The target is a sigma-70 family RNA polymerase sigma factor from Planctomycetota, or possibly one domain of it.

Target sequence: MVDWLIHNGCESPAASKRDLVEVLRRRVDLLTGAERALMEMYLDSGQSFRRIARLTGSNASTVARRLHRIARRLTDDTFFCCLRYRRRLRVRELAILRDYFVRGLSIEHICAARNISRYCVRSAIRKARRLAALYRCEHLSKENCLCPSTPSRKSSTGPDPSASAS

Starting minibinder sequence: SIIEKYEEFIERAEGLSFEEFMDKFIEFVKQNVDPKVDEEKLRKKLNLFRNDMEELINYGFILFQ

The predicted pose of the binder on its target:
Amino acid sequence: MVDWLIHNGCESPAASKRDLVEVLRRRVDLLTGAERALMEMYLDSGQSFRRIARLTGSNASTVARRLHRIARRLTDDTFFCCLRYRRRLRVRELAILRDYFVRGLSIEHICAARNISRYCVRSAIRKARRLAALYRCEHLSKENCLCPSTPSRKSSTGPDPSASAS
Amino acid sequence: SIIEKYEEFIERAEGLSFEEFMDKFIEFVKQNVDPKVDEEKLRKKLNLFRNDMEELINYGFILFQ
């Protein structure tokens, strides 16, 4: 079961998937290197995982896992929510956050690449999460955080099993 | 720095229509980032944000740092 988009018990997985694909299309060129090329093959060319695997010298399950990981990262709104408060962020913090949330670099990789302490990197990430939480509290319901496109006021809290694994 | 110039651009662009903002954004890129940018391709990209100008502004903050 490969669903490269996150399911959270949303009522319309197909509509939610379309919304997430639109987010990916807006953000794909923030990636660099092989990850950008891989995501662009999927988004722009409509290539199957099997065909992409053939073109990249890997297998379809590896391609699917990589695309799912990239998609999860690009559709995580933490960084983009915190940018609504960008005046509270320093230039170095923005650089760290791009490395972590957009490029998917580990904390250790960021520390080594930028010659900065783990404390500084973790501090920037924590600040981003606080600002994102603040933004969500003040402006958004969970429906604007990668949830269904046109949610109703109807209750859907019944004991529905999620059909997708996370 | 480019990010500082972008912040000034965003302040001056307050109140513009989306079409005007796109035109000025492309001009900003040509002047400060890449004089050889493919304007048609960039305009298509910017149109993806038509319904969320604030996300477009934030995309620029990520792109230009």

All structures and binding effects described here were predicted by computation, and none was measured in a laboratory.

## Step 1: L48Q/F49M

In the binder's third helix, Leu48 and Phe49 both rested against the target's Arg26. With L48Q/F49M, predicted affinity was lower. No reliable binding arrangement emerged, perhaps because more flexible side chains supported the arginine less well.

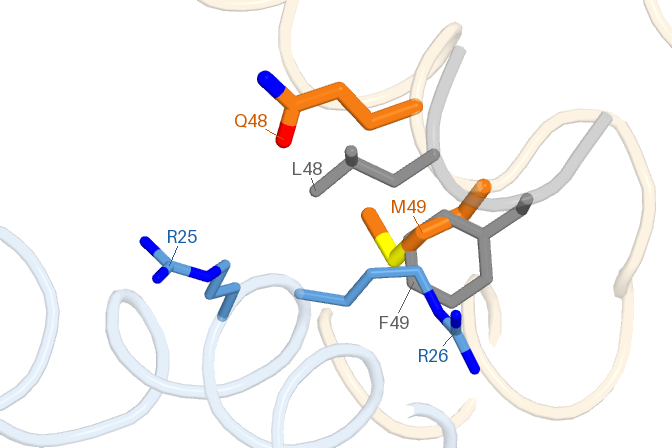
L48Q/F49M beside target Arg25 and Arg26, with old side chains in gray, new ones in orange and target residues in blue. Here and below, any dashes link polar atoms that lie close in one sampled model; the description keeps to bonds found in a majority of the models.

## Step 2: Q31E

Gln31, in the binder's second helix, had no lasting contact with the target. Q31E left predicted affinity essentially unchanged and was not kept. The glutamate also stayed clear of the target, which probably explains the indifference.

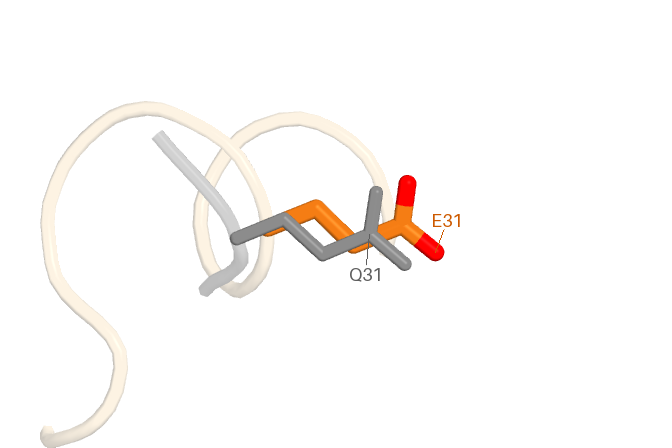
Q31E, with no target residue near enough to show.

## Step 3: F49L/I62V

This pair shortened Phe49, beside target Arg26, and Ile62, which nestled from the fourth helix among target Leu30, Phe79, Phe80, Leu83 and Arg98. Predicted affinity was much lower. The complex could not be modelled reliably, and lost nonpolar bulk at either site may have been responsible.

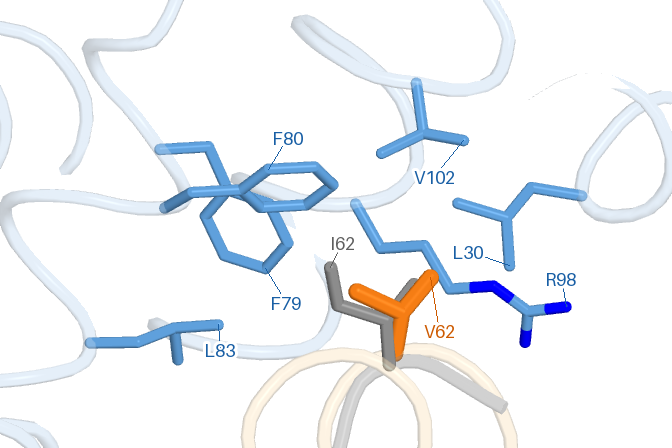
I62V among target Leu30, Phe79, Phe80, Leu83, Arg98 and Val102.

## Step 4: F49Y/E54K

F49Y added a hydroxyl to the ring beside target Arg26, while E54K reversed a fourth-helix charge lying against target Arg84. The combination was computed to be unfavorable. The binder's placement became uncertain; repulsion between lysine and arginine is plausible, but the tyrosine cannot be excluded.

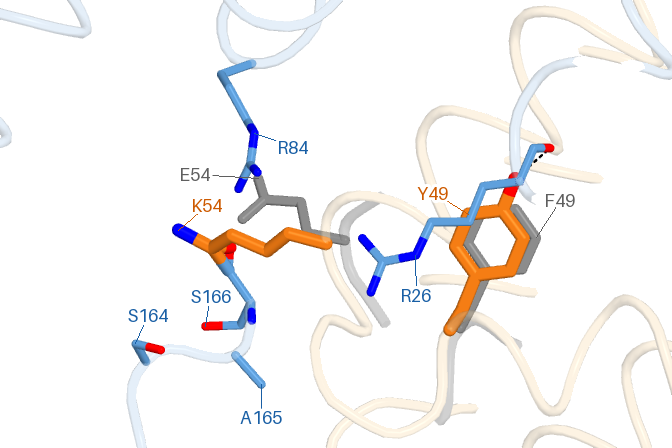
F49Y/E54K near target Arg26 and Arg84.

## Step 5: F61V/I62E

Two fourth-helix residues changed: Phe61, which leaned on target Arg86, and Ile62, in the nonpolar patch around target Leu83. Predicted affinity was higher, and this became the best design so far. Val61 still touched Arg86. Glu62 lost target Phe80 but retained the other neighbors and formed a salt bridge with target Arg98, which may have offset the cost of placing a charge there.

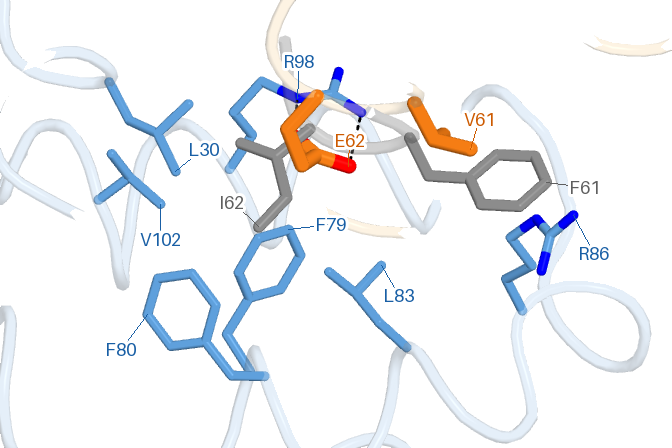
F61V/I62E beside target Phe79, Phe80, Leu83, Arg86 and Arg98.

## Step 6: N58L/E62I

Asn58, in the fourth helix, hydrogen-bonded to the target's Arg86 and Leu83 backbone, and Glu62 paired with target Arg98. Replacing them with leucine and isoleucine was computed to be favorable, and both swaps were carried forward. Leu58 lay against target Phe80, Leu83 and Arg84, while Ile62 regained Phe80. Fuller coverage of this nonpolar surface probably outweighed the lost polar bonds.

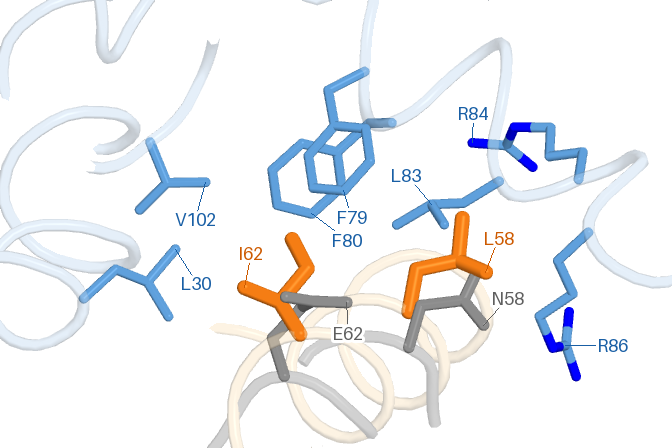
N58L/E62I against target Leu30, Phe79, Phe80, Leu83 and Arg84.

## Step 7: F49I/I57L

Phe49 adjoined target Arg26, whereas Ile57, in the fourth helix, only grazed target Arg86. F49I/I57L gave a far lower predicted affinity. No dependable complex resulted, as with every earlier replacement of Phe49. That pattern suggests the phenyl ring mattered, although it was never swapped alone.

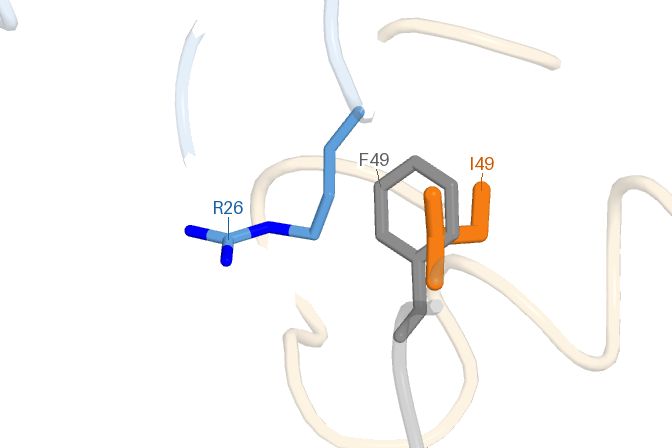
F49I beside target Arg26.

## Step 8: L48K/I57V

In the best design so far, Leu48 touched target Arg25 and Arg26, and Ile57 brushed target Arg86. Introducing lysine and valine was computed to be strongly unfavorable. Lys48 reached only Arg26, Val57 made no stable contact, and the binder's Lys45 lost its hydrogen bonds to the target backbone. A positive charge beside two arginines was a likely liability.

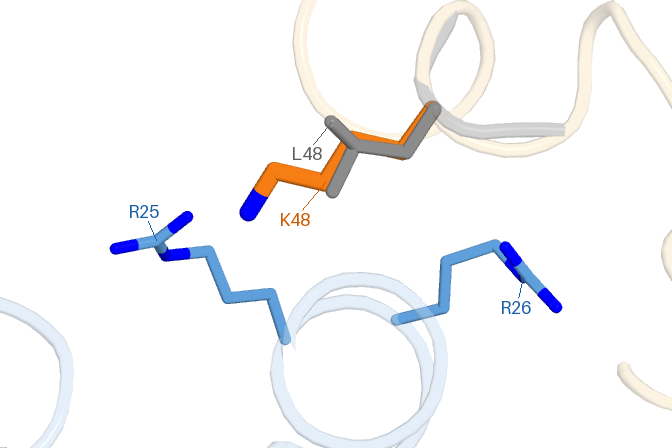
L48K beside target Arg25 and Arg26.

## Step 9: K45R/I62L

Lys45, in the third helix, formed a salt bridge with target Asp29 and hydrogen bonds to the backbone of target Arg25 and Arg26; Ile62 occupied the nonpolar patch. With K45R/I62L, predicted affinity was much lower. Arg45 kept the salt bridge but lost Arg26, while Leu62 preserved the isoleucine's contacts. These modest differences do not readily explain so large a drop.

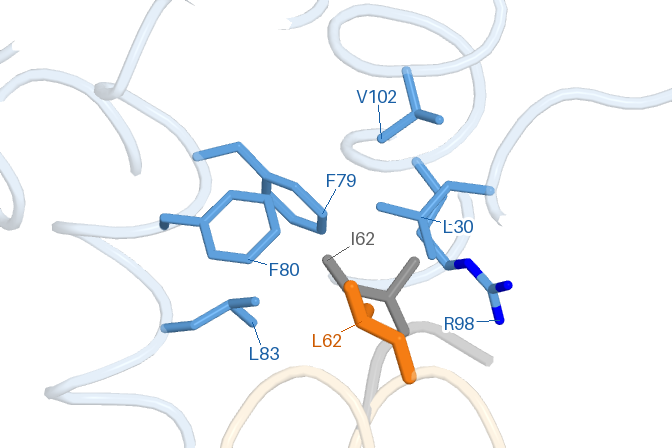
I62L among target Leu30, Phe79, Phe80, Leu83 and Arg98.

## Step 10: D52N

Asp52, in the loop before the fourth helix, had once paired with target Arg84 but no longer had a steady partner. Neutralizing it with D52N was computed to be favorable, giving a new best design so far. Asn52 merely skimmed target Arg26, so the contacts leave the gain unexplained.

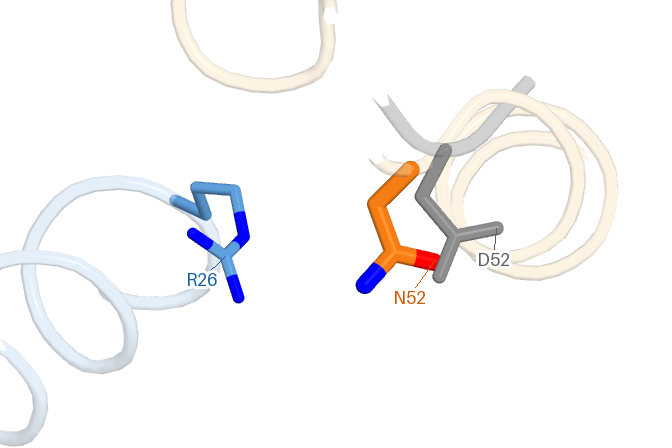
D52N near target Arg26.

## Step 11: E7W

Glu7 reached from the binder's first helix to form a salt bridge with target Arg86. After E7W, predicted affinity was far lower. The binder had no reliable position, suggesting that it needed this charge pair, could not accommodate the bulky ring, or both.

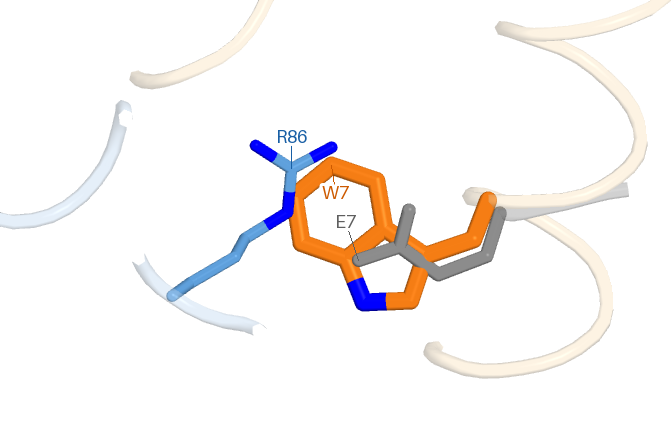
E7W near target Arg86, with the variant overlaid on the earlier design's pose.

## Step 12: K45W

This swap replaced the lysine linking the binder to target Asp29 and the backbone of target Arg25 and Arg26. It was computed to be highly unfavorable. Trp45 offered only a hydrogen bond to Asp29, and the binder's Tyr59 lost its own hold on that aspartate. The missing charge pair was probably costly.

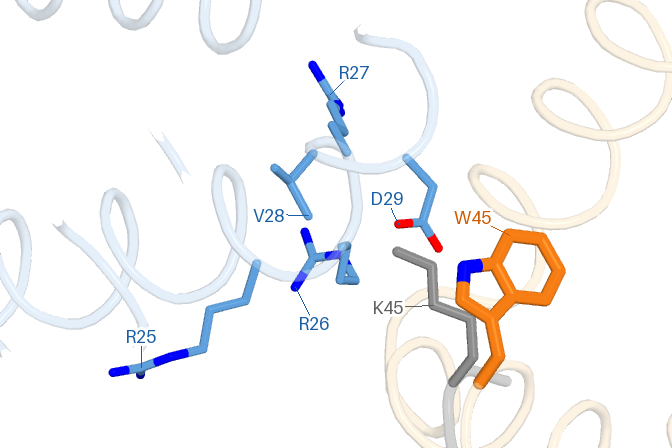
K45W beside target Arg25, Arg26 and Asp29.

## Step 13: L48D/Q65D

Aspartates replaced Leu48, which lay against target Arg25 and Arg26, and the C-terminal Gln65, which lightly touched target Leu94 and Arg98. Predicted affinity was much lower. Asp48 contacted only Arg26, and Asp65 hydrogen-bonded to Arg98 through its own backbone. Neither formed a salt bridge, so the charges may have shed water without compensation.

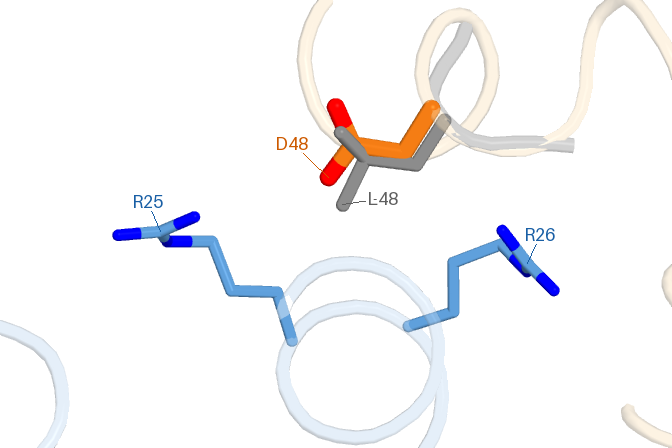
L48D beside target Arg25 and Arg26.

## Step 14: E55Q

Glu55, in the fourth helix, formed salt bridges with target Arg26 and Arg27 and touched target Phe80. E55Q proved strongly unfavorable in the computation. Gln55 retained just a hydrogen bond to Arg27. Because the two side chains are nearly the same shape, the loss points to the negative charge.

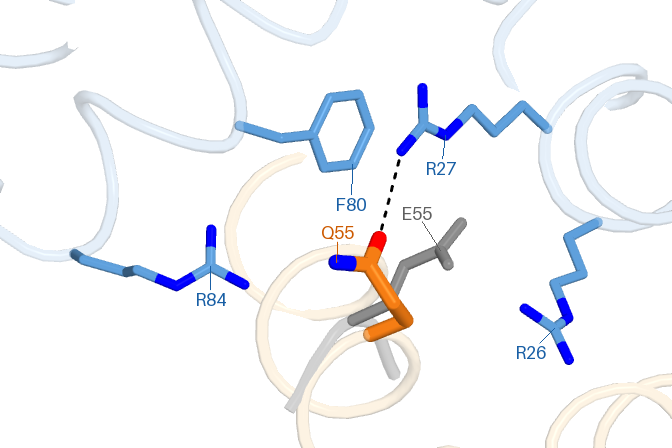
E55Q near target Arg26, Arg27 and Phe80.

## Step 15: Y59V/Q65M

Tyr59, in the fourth helix, hydrogen-bonded to target Asp29 and lay against target Leu30, while Gln65 had only glancing contact with target Leu94 and Arg98. Predicted affinity was higher with Y59V/Q65M, which became the best design so far. Val59 met target Phe80, Met65 settled against Leu94 and Arg98, and the binder's Asn52 gained a hydrogen bond to target Arg26. Added nonpolar contact may have outweighed the hydrogen bonds lost by the tyrosine and by the binder's Lys45.

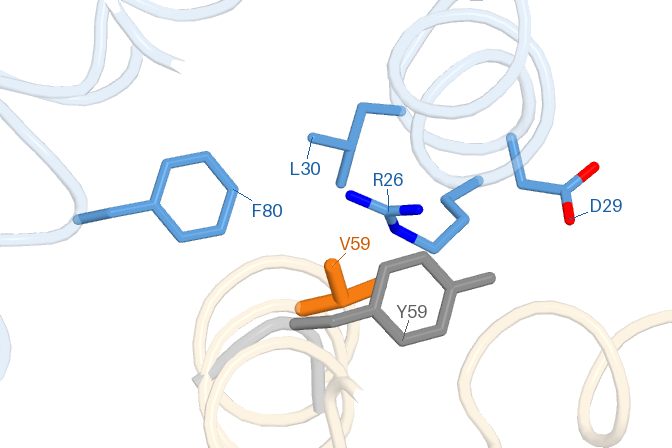
Y59V near target Asp29, Leu30 and Phe80.

## Step 16: E7A/K45D

Glu7 paired with target Arg86, and Lys45 with target Asp29, though the lysine now also sat near the like-charged target Arg36. E7A/K45D was computed to be very unfavorable. No credible complex was obtained, plausibly because two salt bridges were removed and an aspartate was set against Asp29.

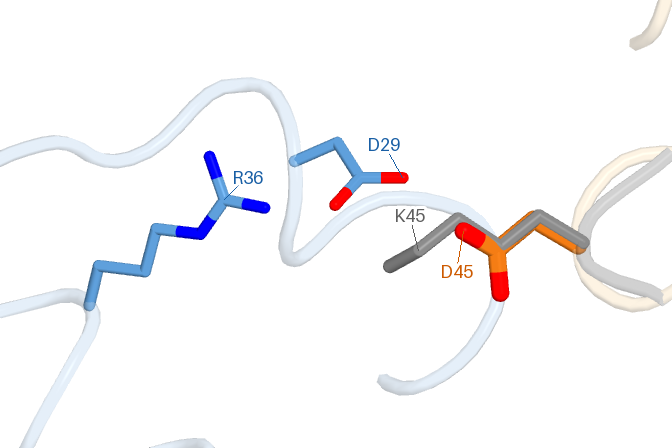
K45D near target Asp29 and Arg36, with the variant overlaid on the earlier design's pose.

## Step 17: L48F/M65P

Leu48 rested on target Arg25, and Met65 on target Leu94 and Arg98, with its backbone hydrogen-bonded to the latter. For L48F/M65P, predicted affinity was far lower. Phe48 still touched Arg25, but Pro65 made no lasting contact. The short, rigid proline is thus the likelier cause, though it was not tested alone.

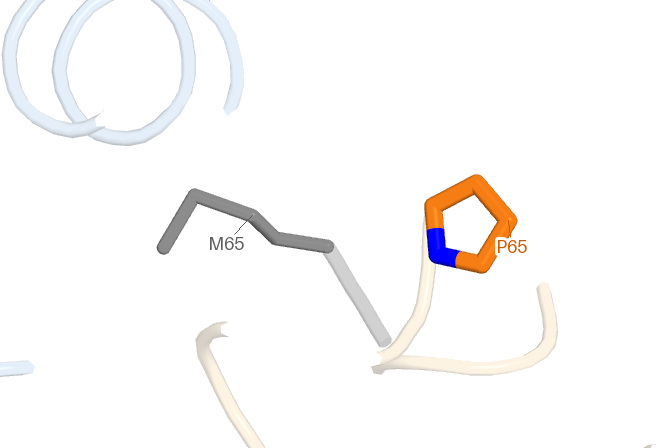
M65P, with the old binder overlaid on the new pose and no target residue near enough to show.

## Step 18: E55M

Methionine replaced the glutamate that bridged target Arg26 and Arg27. This swap was computed to be unfavorable. Met55 lay against Arg27 and target Phe80, but both salt bridges disappeared, as did the hydrogen bond from the binder's Asn52 to Arg26. Nonpolar contact apparently could not replace the charge.

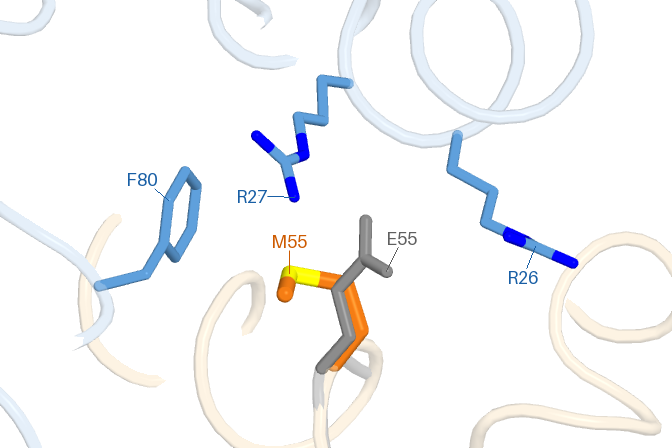
E55M near target Arg26, Arg27 and Phe80.

## What the target wants from a binder

The best design overall came from step 15 and carried D52N/N58L/Y59V/F61V/Q65M, with isoleucine restored at position 62. Its modelled interface was confident, and its predicted affinity was much higher than that of the starting design.

Final sequence: SIIEKYEEFIERAEGLSFEEFMDKFIEFVKQNVDPKVDEEKLRKKLNLFRNNMEELILVGVILFM

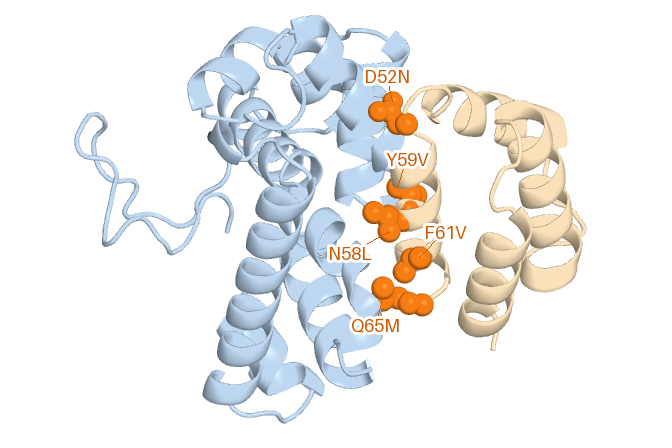
The final complex, with the target in pale blue, the binder in pale orange and side chains that differ from the start as orange spheres.

The predictions favored a nonpolar center on the binder's fourth helix. Leu58, Val59, Ile62 and Leu63 together covered the target's Leu30, Phe79, Phe80 and Leu83, with Val61 against target Arg86 and Met65 extending to target Leu94 and Arg98. These gains came from paired swaps, so individual shares remain unknown, and position 62 also tolerated a glutamate that reached Arg98.

Around that center, the predictions favored specific charge pairs: binder Glu55 with target Arg26 and Arg27, Glu7 with Arg86, Lys45 with Asp29 and, less certainly, Glu54 with Arg84. Beside target Arg25 and Arg26, they preferred leucine at binder position 48, phenylalanine at 49 and neutral asparagine at 52.

The changes to avoid, by these predictions, were neutralizing Glu55, placing tryptophan at 7 or 45 and, on the evidence of paired swaps, replacing Phe49, charging position 48 or ending in proline. Although the target's surface was rich in arginine, negative charge appeared useful only where it could form a salt bridge.